# Substitutions in a minibinder against a head decoration protein

Target, a head decoration protein from Alphaproteobacteria (possibly a single domain of it): MDKFSDYPTSLTAPARDAAAVTPDDATDLPVLPRAIYIGQTGDVSARLAGGQSVVFENVQGGSLLPARAVGINATGTTATGIVALW

Starting binder, 93 residues: SKEEELIELLRNFRETLALIISVYEKAGDKLGISPENMRALRRLRNIVKKGLDDLEDLERDLEDFIEEAKNSKMPANIAREMLEEFRAIKAEQ

Here is the predicted structure of the unmutated complex.
Amino acid sequence: MDKFSDYPTSLTAPARDAAAVTPDDATDLPVLPRAIYIGQTGDVSARLAGGQSVVFENVQGGSLLPARAVGINATGTTATGIVALW
Amino acid sequence: SKEEELIELLRNFRETLALIISVYEKAGDKLGISPENMRALRRLRNIVKKGLDDLEDLERDLEDFIEEAKNSKMPANIAREMLEEFRAIKAEQ
Repeated sequence: MDKFSDYPTSLTAPARDAAAVTPDDATDLPVLPRAIYIGQTGDVSARLAGGQSVVFENVQGGSLLPARAVGINATGTTATGIVALW
Repeated sequence: SKEEELIELLRNFRETLALIISVYEKAGDKLGISPENMRALRRLRNIVKKGLDDLEDLERDLEDFIEEAKNSKMPANIAREMLEEFRAIKAEQ
């Protein structure tokens, strides 16, 4: 497995910018993030490029999600303090 | 060099923390982040800042932060990931 393609976080490659995410079932994020930070524990429903949604259950506050999501759904998301980093 | 890799890791981590903190300071109450969570993030940023001046205590400071965060459900995971990366670089030949 290629170690560089499997970065567990974005800590080795700095983000240039960040924005608060308001979960929304219809609206995609303005930029595809390199990481999504979860500030407060809860479920996260991530919308993927193919149109599928994946629910990450009980994501602990202080976590960086590795999935490249085009959006974060309001339905199914109970986590707060969500920050997209790109 | 190993030391250069460690410093670059810390710079990247500091920048990531700074971006998150900036979003929270600007977004205010809309994001629902507790004052305790904010204090923990600022403390973690300070640990990294100190580490950029002197790497000697960084591992211990991160371990202490993680232990304290366990009891308060604070941002321990990002600190744990940083500690793992730091240790991985130190272990390289």

The site combined strands and loops. Binder helix 1 lay across a largely nonpolar target surface that included Leu11, Ala18 to Ala20, Tyr37 and Val83. The following binder loop met target Gly39 and Gly81, while helix 4 reached target Gly62, Ser63 and Leu64.

Every binding verdict here was computed from predicted structures, and nothing was measured. Each design was built on the current lead, initially the starting binder, and compared with it.

## Tyr24Thr and Asn77Glu

Binder Tyr24 touched target Tyr37, Gly81 and Val83 and hydrogen-bonded to the Gly81 backbone. Binder Asn77 hydrogen-bonded to target Ser63. With Tyr24Thr and Asn77Glu, the binder was predicted to be a far looser partner. It could not be placed reliably on the target. Losing either the ring or the amide may have been responsible.

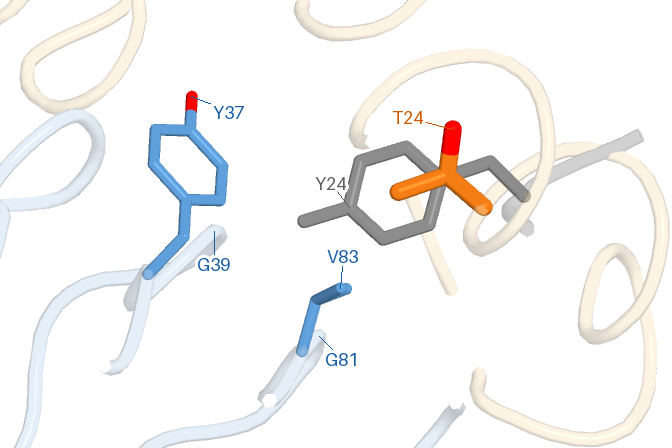
Tyr24Thr overlaid on the earlier pose, with the old side chain gray, the new one orange, and target Tyr37, Gly39, Gly81 and Val83 blue. Here and below, any dashes link polar atoms that lie close in one sampled model; the text counts only contacts that most of the models share.

## Val23Trp and Pro75Gln

Binder Val23 nestled against target Ala18, Ala19, Ala20 and Val83, while binder Pro75 grazed target Tyr37, Gly61 and Gly62. The computed verdict on Val23Trp with Pro75Gln was greatly worsened binding. No dependable complex emerged. Tryptophan may have been too bulky, though replacing proline could also have altered helix 4.

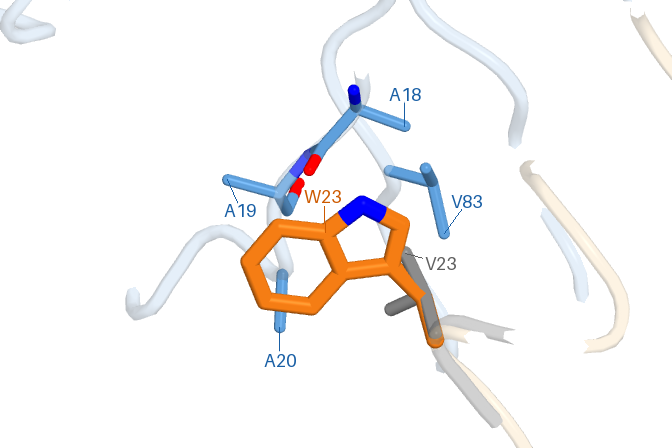
Val23Trp overlaid on the earlier pose, beside target Ala18, Ala19, Ala20 and Val83.

## Phe13Tyr and Ile33Phe

Binder Phe13 rested on target Leu11, and binder Ile33 on target Gly39 and Gly81. The variant carrying Phe13Tyr and Ile33Phe was predicted to bind far worse than the current lead. Its placement was uncertain. A hydroxyl beside leucine or a large ring against the glycines could each have fitted poorly.

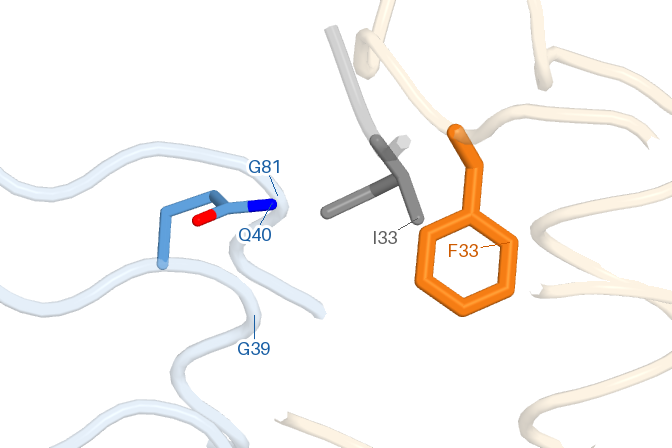
Ile33Phe with target Gly39, Gln40 and Gly81.

## Ile20Gly and Glu81Lys

Binder Ile20 leaned on target Tyr37, and binder Glu81 brushed target Thr9, Leu11 and Leu64. Ile20Gly and Glu81Lys together were predicted to weaken binding sharply. The binding geometry was unresolved. Glycine removes a nonpolar side chain and tends to destabilize helices, but the charge reversal may also have contributed.

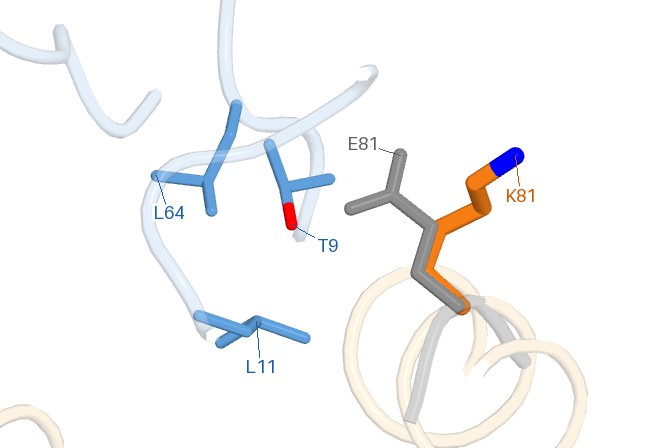
Glu81Lys overlaid on the earlier pose, near target Thr9, Leu11 and Leu64.

## Phe13Ile and Tyr24Phe

Binder Phe13 met target Leu11, while binder Tyr24 combined ring contacts with its hydrogen bond to target Gly81. With Phe13Ile and Tyr24Phe, predicted binding fell far below the current lead's. No trustworthy arrangement was found. Phenylalanine lacks the hydroxyl needed for that bond, a plausible cost that could not be separated from the change at position 13.

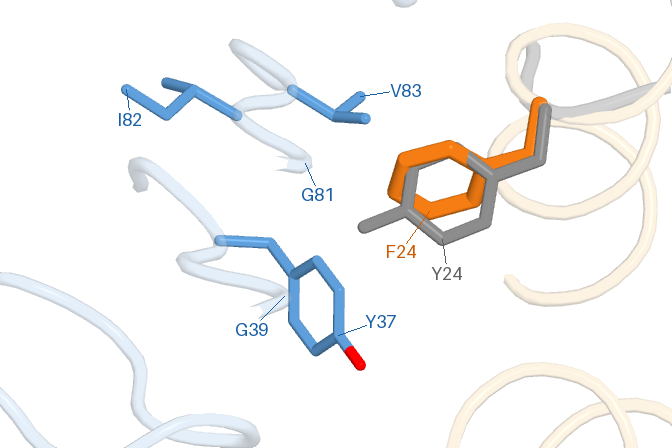
Tyr24Phe with target Tyr37, Gly39, Gly81, Ile82 and Val83.

## Phe13Leu and Ile78Glu

Binder Phe13 touched target Leu11. Binder Ile78 lay against target Tyr37 and Leu64 and shared a backbone hydrogen bond with target Gly62. Phe13Leu with Ile78Glu made a much poorer binder in the prediction. It had no convincing position on the target. Putting a charge against nonpolar side chains was probably costly, although neither substitution was tested alone.

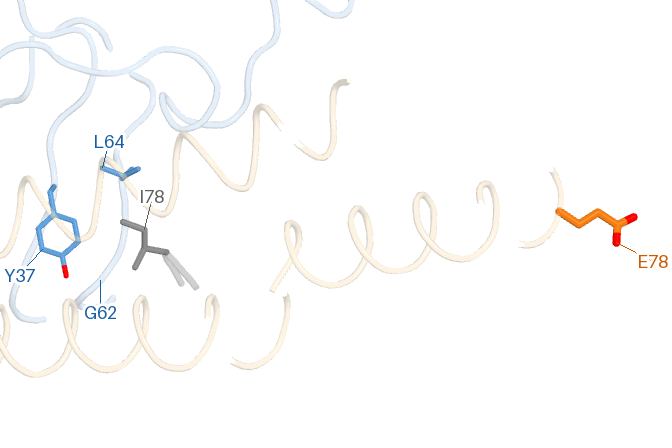
Ile78Glu overlaid on the earlier pose, beside target Tyr37, Gly62 and Leu64.

## Lys73Glu

Binder Lys73 had no consistent contact with the target. With Lys73Glu, the binder was predicted to be an essentially unchanged partner, and the substitution was not kept. The glutamate only grazed target Gly61, while helix 1 gained contacts with target Thr12 and lost some with Leu11 and Leu85. Position 73 seemed too peripheral in this design for its charge to matter.

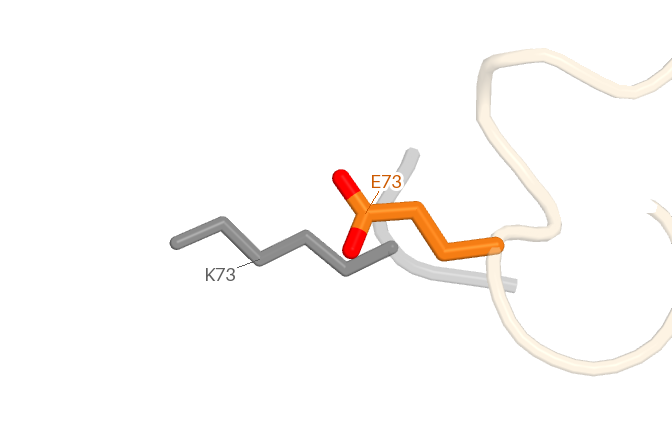
Lys73Glu, with no target residue near enough to draw.

## Asn77Leu

Binder Asn77 touched and hydrogen-bonded to target Ser63. The computed verdict on Asn77Leu was severely worsened binding. Leucine contacted target Gly62 and Ser63, but the hydrogen bond was gone. Helix 1 contacts also changed, with binder Leu19 losing target Ala18 and Leu85. Nonpolar contact apparently could not replace the amide's interaction with this loop.

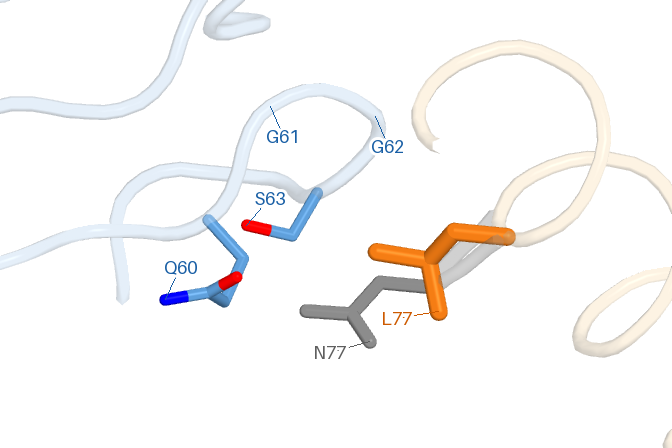
Asn77Leu with target Gln60, Gly61, Gly62 and Ser63.

## Met74Gly

Binder Met74 made only glancing contact with target Gly61. The Met74Gly variant was predicted to bind better, and it became the current lead. Glycine lightly touched target Tyr37, Gly39, Gly61 and Gly62. Removing the side chain may have let helix 4 settle closer, though such faint contacts did not establish the cause.

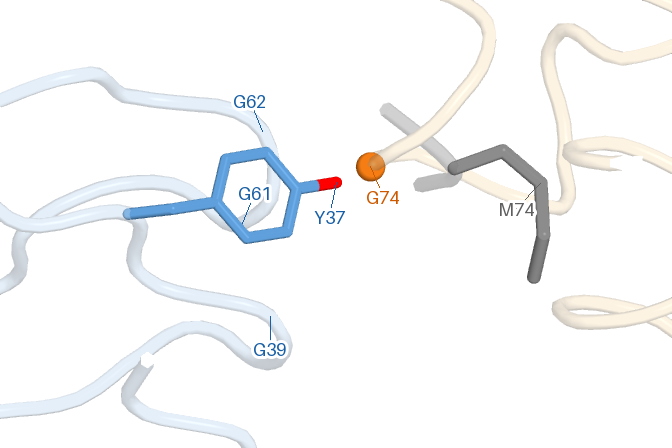
Met74Gly with target Tyr37, Gly39, Gly61 and Gly62.

## Glu81Ser

In the current lead, binder Glu81 skimmed target Leu11 and Gly62. Glu81Ser was predicted to weaken binding and was dropped. Serine just reached target Ser10. Helix 1 gained contacts with target Leu11 and Thr12, while binder Leu19 lost target Leu85. These mixed changes offered no clear explanation.

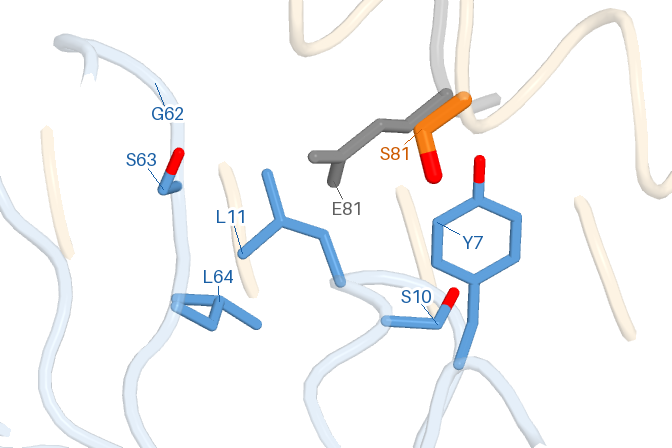
Glu81Ser with target residues including Ser10, Leu11, Gly62 and Leu64.

## Asn12Arg

Binder Asn12 hydrogen-bonded to the backbone of target Thr12 and touched target Pro14. With Asn12Arg, predicted binding went down, so asparagine stayed. Arginine lay against Thr12 without that bond. New hydrogen bonds appeared elsewhere, but binder Tyr24 lost contact with target Tyr37. The short amide probably matched the distance to the backbone better.

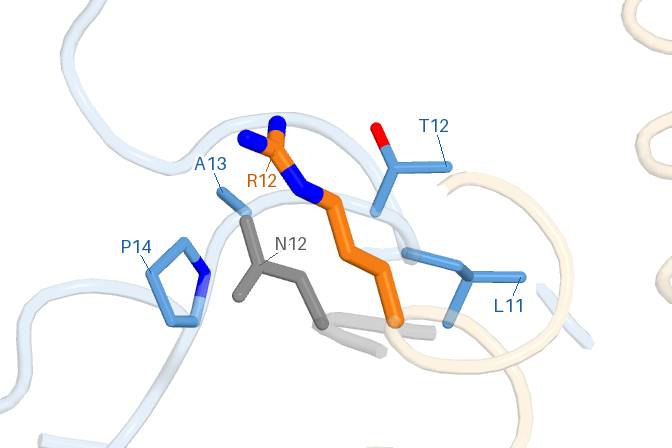
Asn12Arg with target Leu11, Thr12, Ala13 and Pro14.

## Lys73Glu and Ile78Phe

Binder Lys73 now brushed target Gly61, and binder Ile78 contacted target Tyr37 and Leu64. Lys73Glu with Ile78Phe made a better binder in the prediction, and both joined Met74Gly in the current lead.

Glu73 hydrogen-bonded to target Thr41, while Phe78 spanned target Leu11, Tyr37, Gly62 and Leu64. The ring plausibly covered this nonpolar patch more fully. Lys73Glu alone had been neutral, but that was before Gly74 was present, so either substitution or both could have supplied the gain.

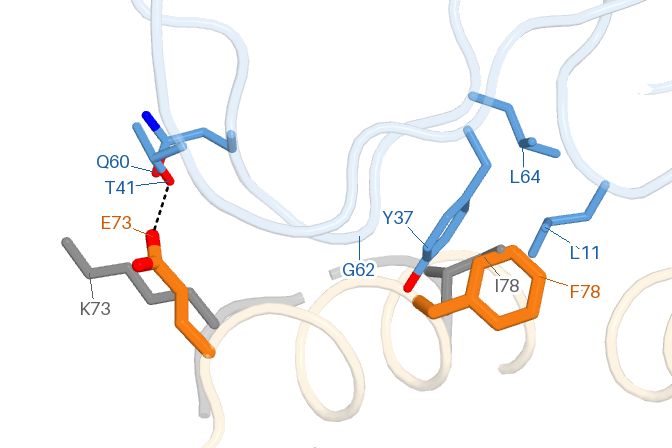
Lys73Glu and Ile78Phe with target Leu11, Tyr37, Thr41, Gln60, Gly62 and Leu64.

## Tyr24Arg and Phe78Ile

Binder Tyr24 still engaged target Tyr37, Gly81 and Val83, and binder Phe78 covered the patch around target Leu64. With Tyr24Arg and Phe78Ile, the binder was expected to be a much looser partner, and neither was kept. Its bound position could not be determined. Earlier leads had accommodated Ile78, making arginine on a nonpolar surface the likelier, though unproven, cause.

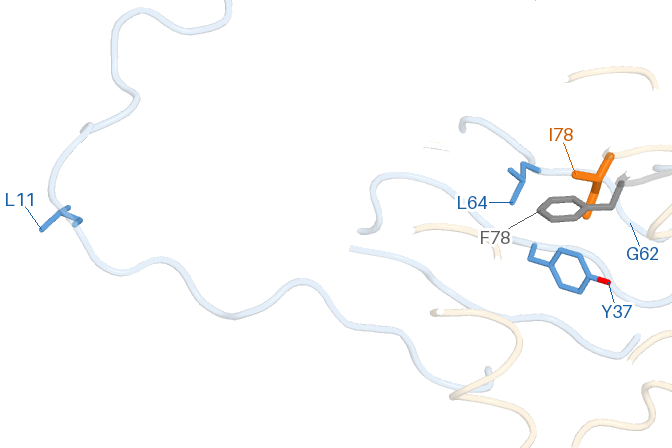
Phe78Ile with target Leu11, Tyr37, Gly62 and Leu64.

## Glu4Gln

Binder Glu4, early in helix 1, made no lasting target contact. The computed verdict on Glu4Gln was roughly steady binding, and the current lead stood. Glutamine also stayed clear of the target, which probably explained why removing the charge mattered little.

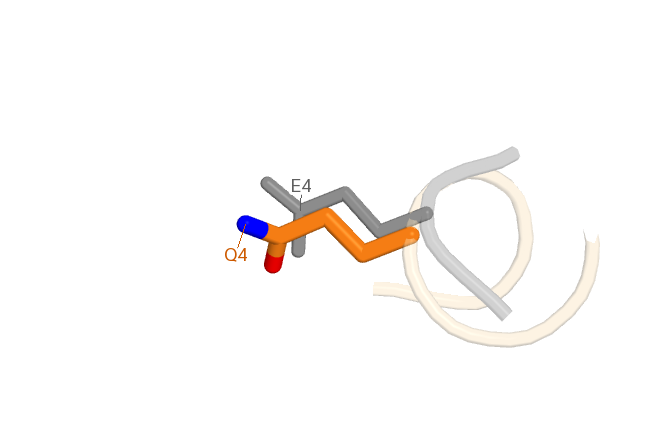
Glu4Gln, with no target residue within drawing range.

## Leu31Met

Binder Leu31, in the loop, touched target Ala20 and formed a backbone-to-backbone hydrogen bond with target Gly81. The Leu31Met variant's predicted binding was judged about equivalent, and it was not adopted. Methionine kept both interactions and also rested against target Gly81 and Ile82. Either nonpolar side chain seemed adequate to support the backbone bond.

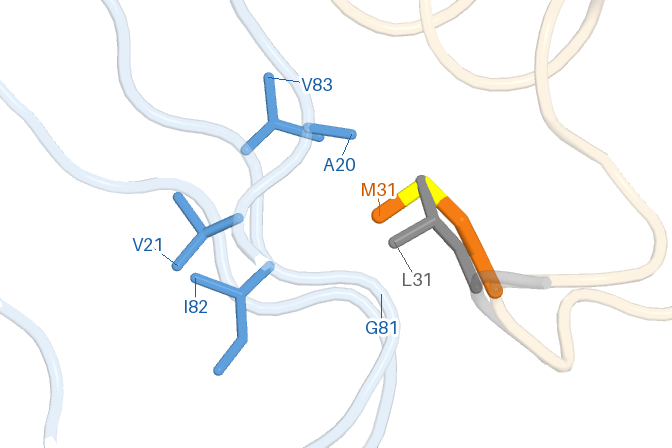
Leu31Met with target Ala20, Val21, Gly81, Ile82 and Val83.

## Glu5Arg and Asn37Arg

Binder Glu5 had no regular target contact, and binder Asn37, in helix 2, grazed target Gly39. Glu5Arg and Asn37Arg were predicted to leave binding about unchanged and were not retained. Arg5 remained free of the target, while Arg37 hydrogen-bonded to target Gln40 and the Gly39 backbone. However, the binder shifted, and target Gly81 lost its bond to binder Leu31 and its contact with binder Ile33. Gains and losses may have cancelled.

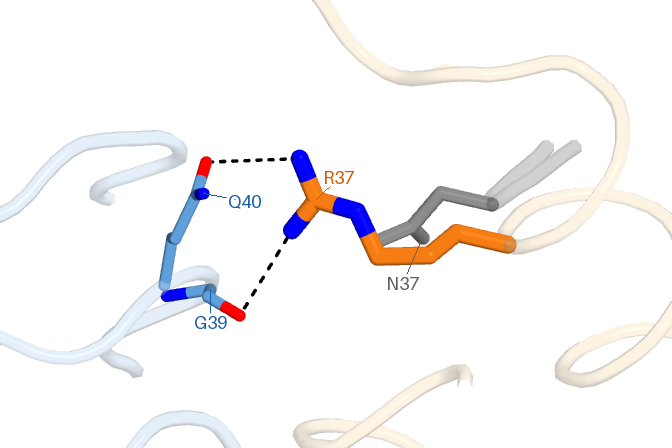
Asn37Arg with target Gly39 and Gln40.

## The design with Lys73Glu, Met74Gly and Ile78Phe

The best design carried these three substitutions. It was predicted to bind far better than the starting binder, with a confidently modelled interface.

Final sequence: SKEEELIELLRNFRETLALIISVYEKAGDKLGISPENMRALRRLRNIVKKGLDDLEDLERDLEDFIEEAKNSEGPANFAREMLEEFRAIKAEQ

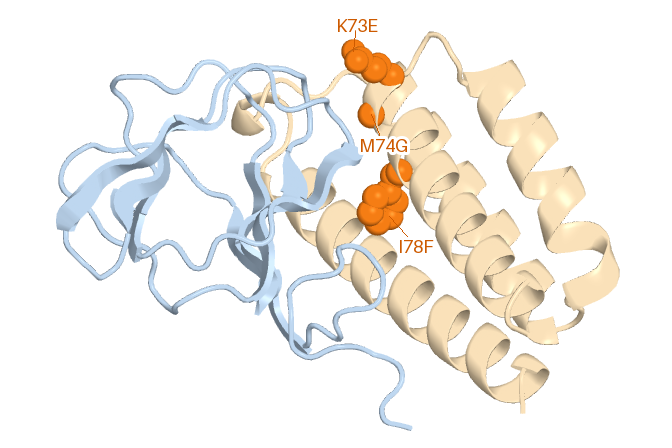
The final complex, with the target pale blue, the binder pale orange, and Lys73Glu, Met74Gly and Ile78Phe as orange spheres.

## What the predictions favored

The predictions favored a nonpolar core edged with hydrogen bonds. On helix 1, binder Phe13 covered target Leu11, binder Ile20 met target Tyr37, and binder Leu19 and Val23 lay along the target's alanine-rich stretch. Binder Tyr24 supplied both a ring and a bond to target Gly81. In the binder loop, Ile33 met the target's glycines, and position 31 accepted leucine or methionine.

On helix 4, the favored combination was glycine at 74, an aromatic ring at 78, and glutamate at 73 reaching target Thr41. Short hydrogen-bonding amides suited binder positions 12 and 77, and glutamate was preferred to serine at 81.

The clearest substitutions to avoid were Asn77Leu, Asn12Arg and Glu81Ser. Added bulk at binder positions 23 or 33, glycine at 20, charge at 78, and replacement of Phe13 or Tyr24 all accompanied large predicted losses, but only in pairs of substitutions, so their individual costs remained uncertain.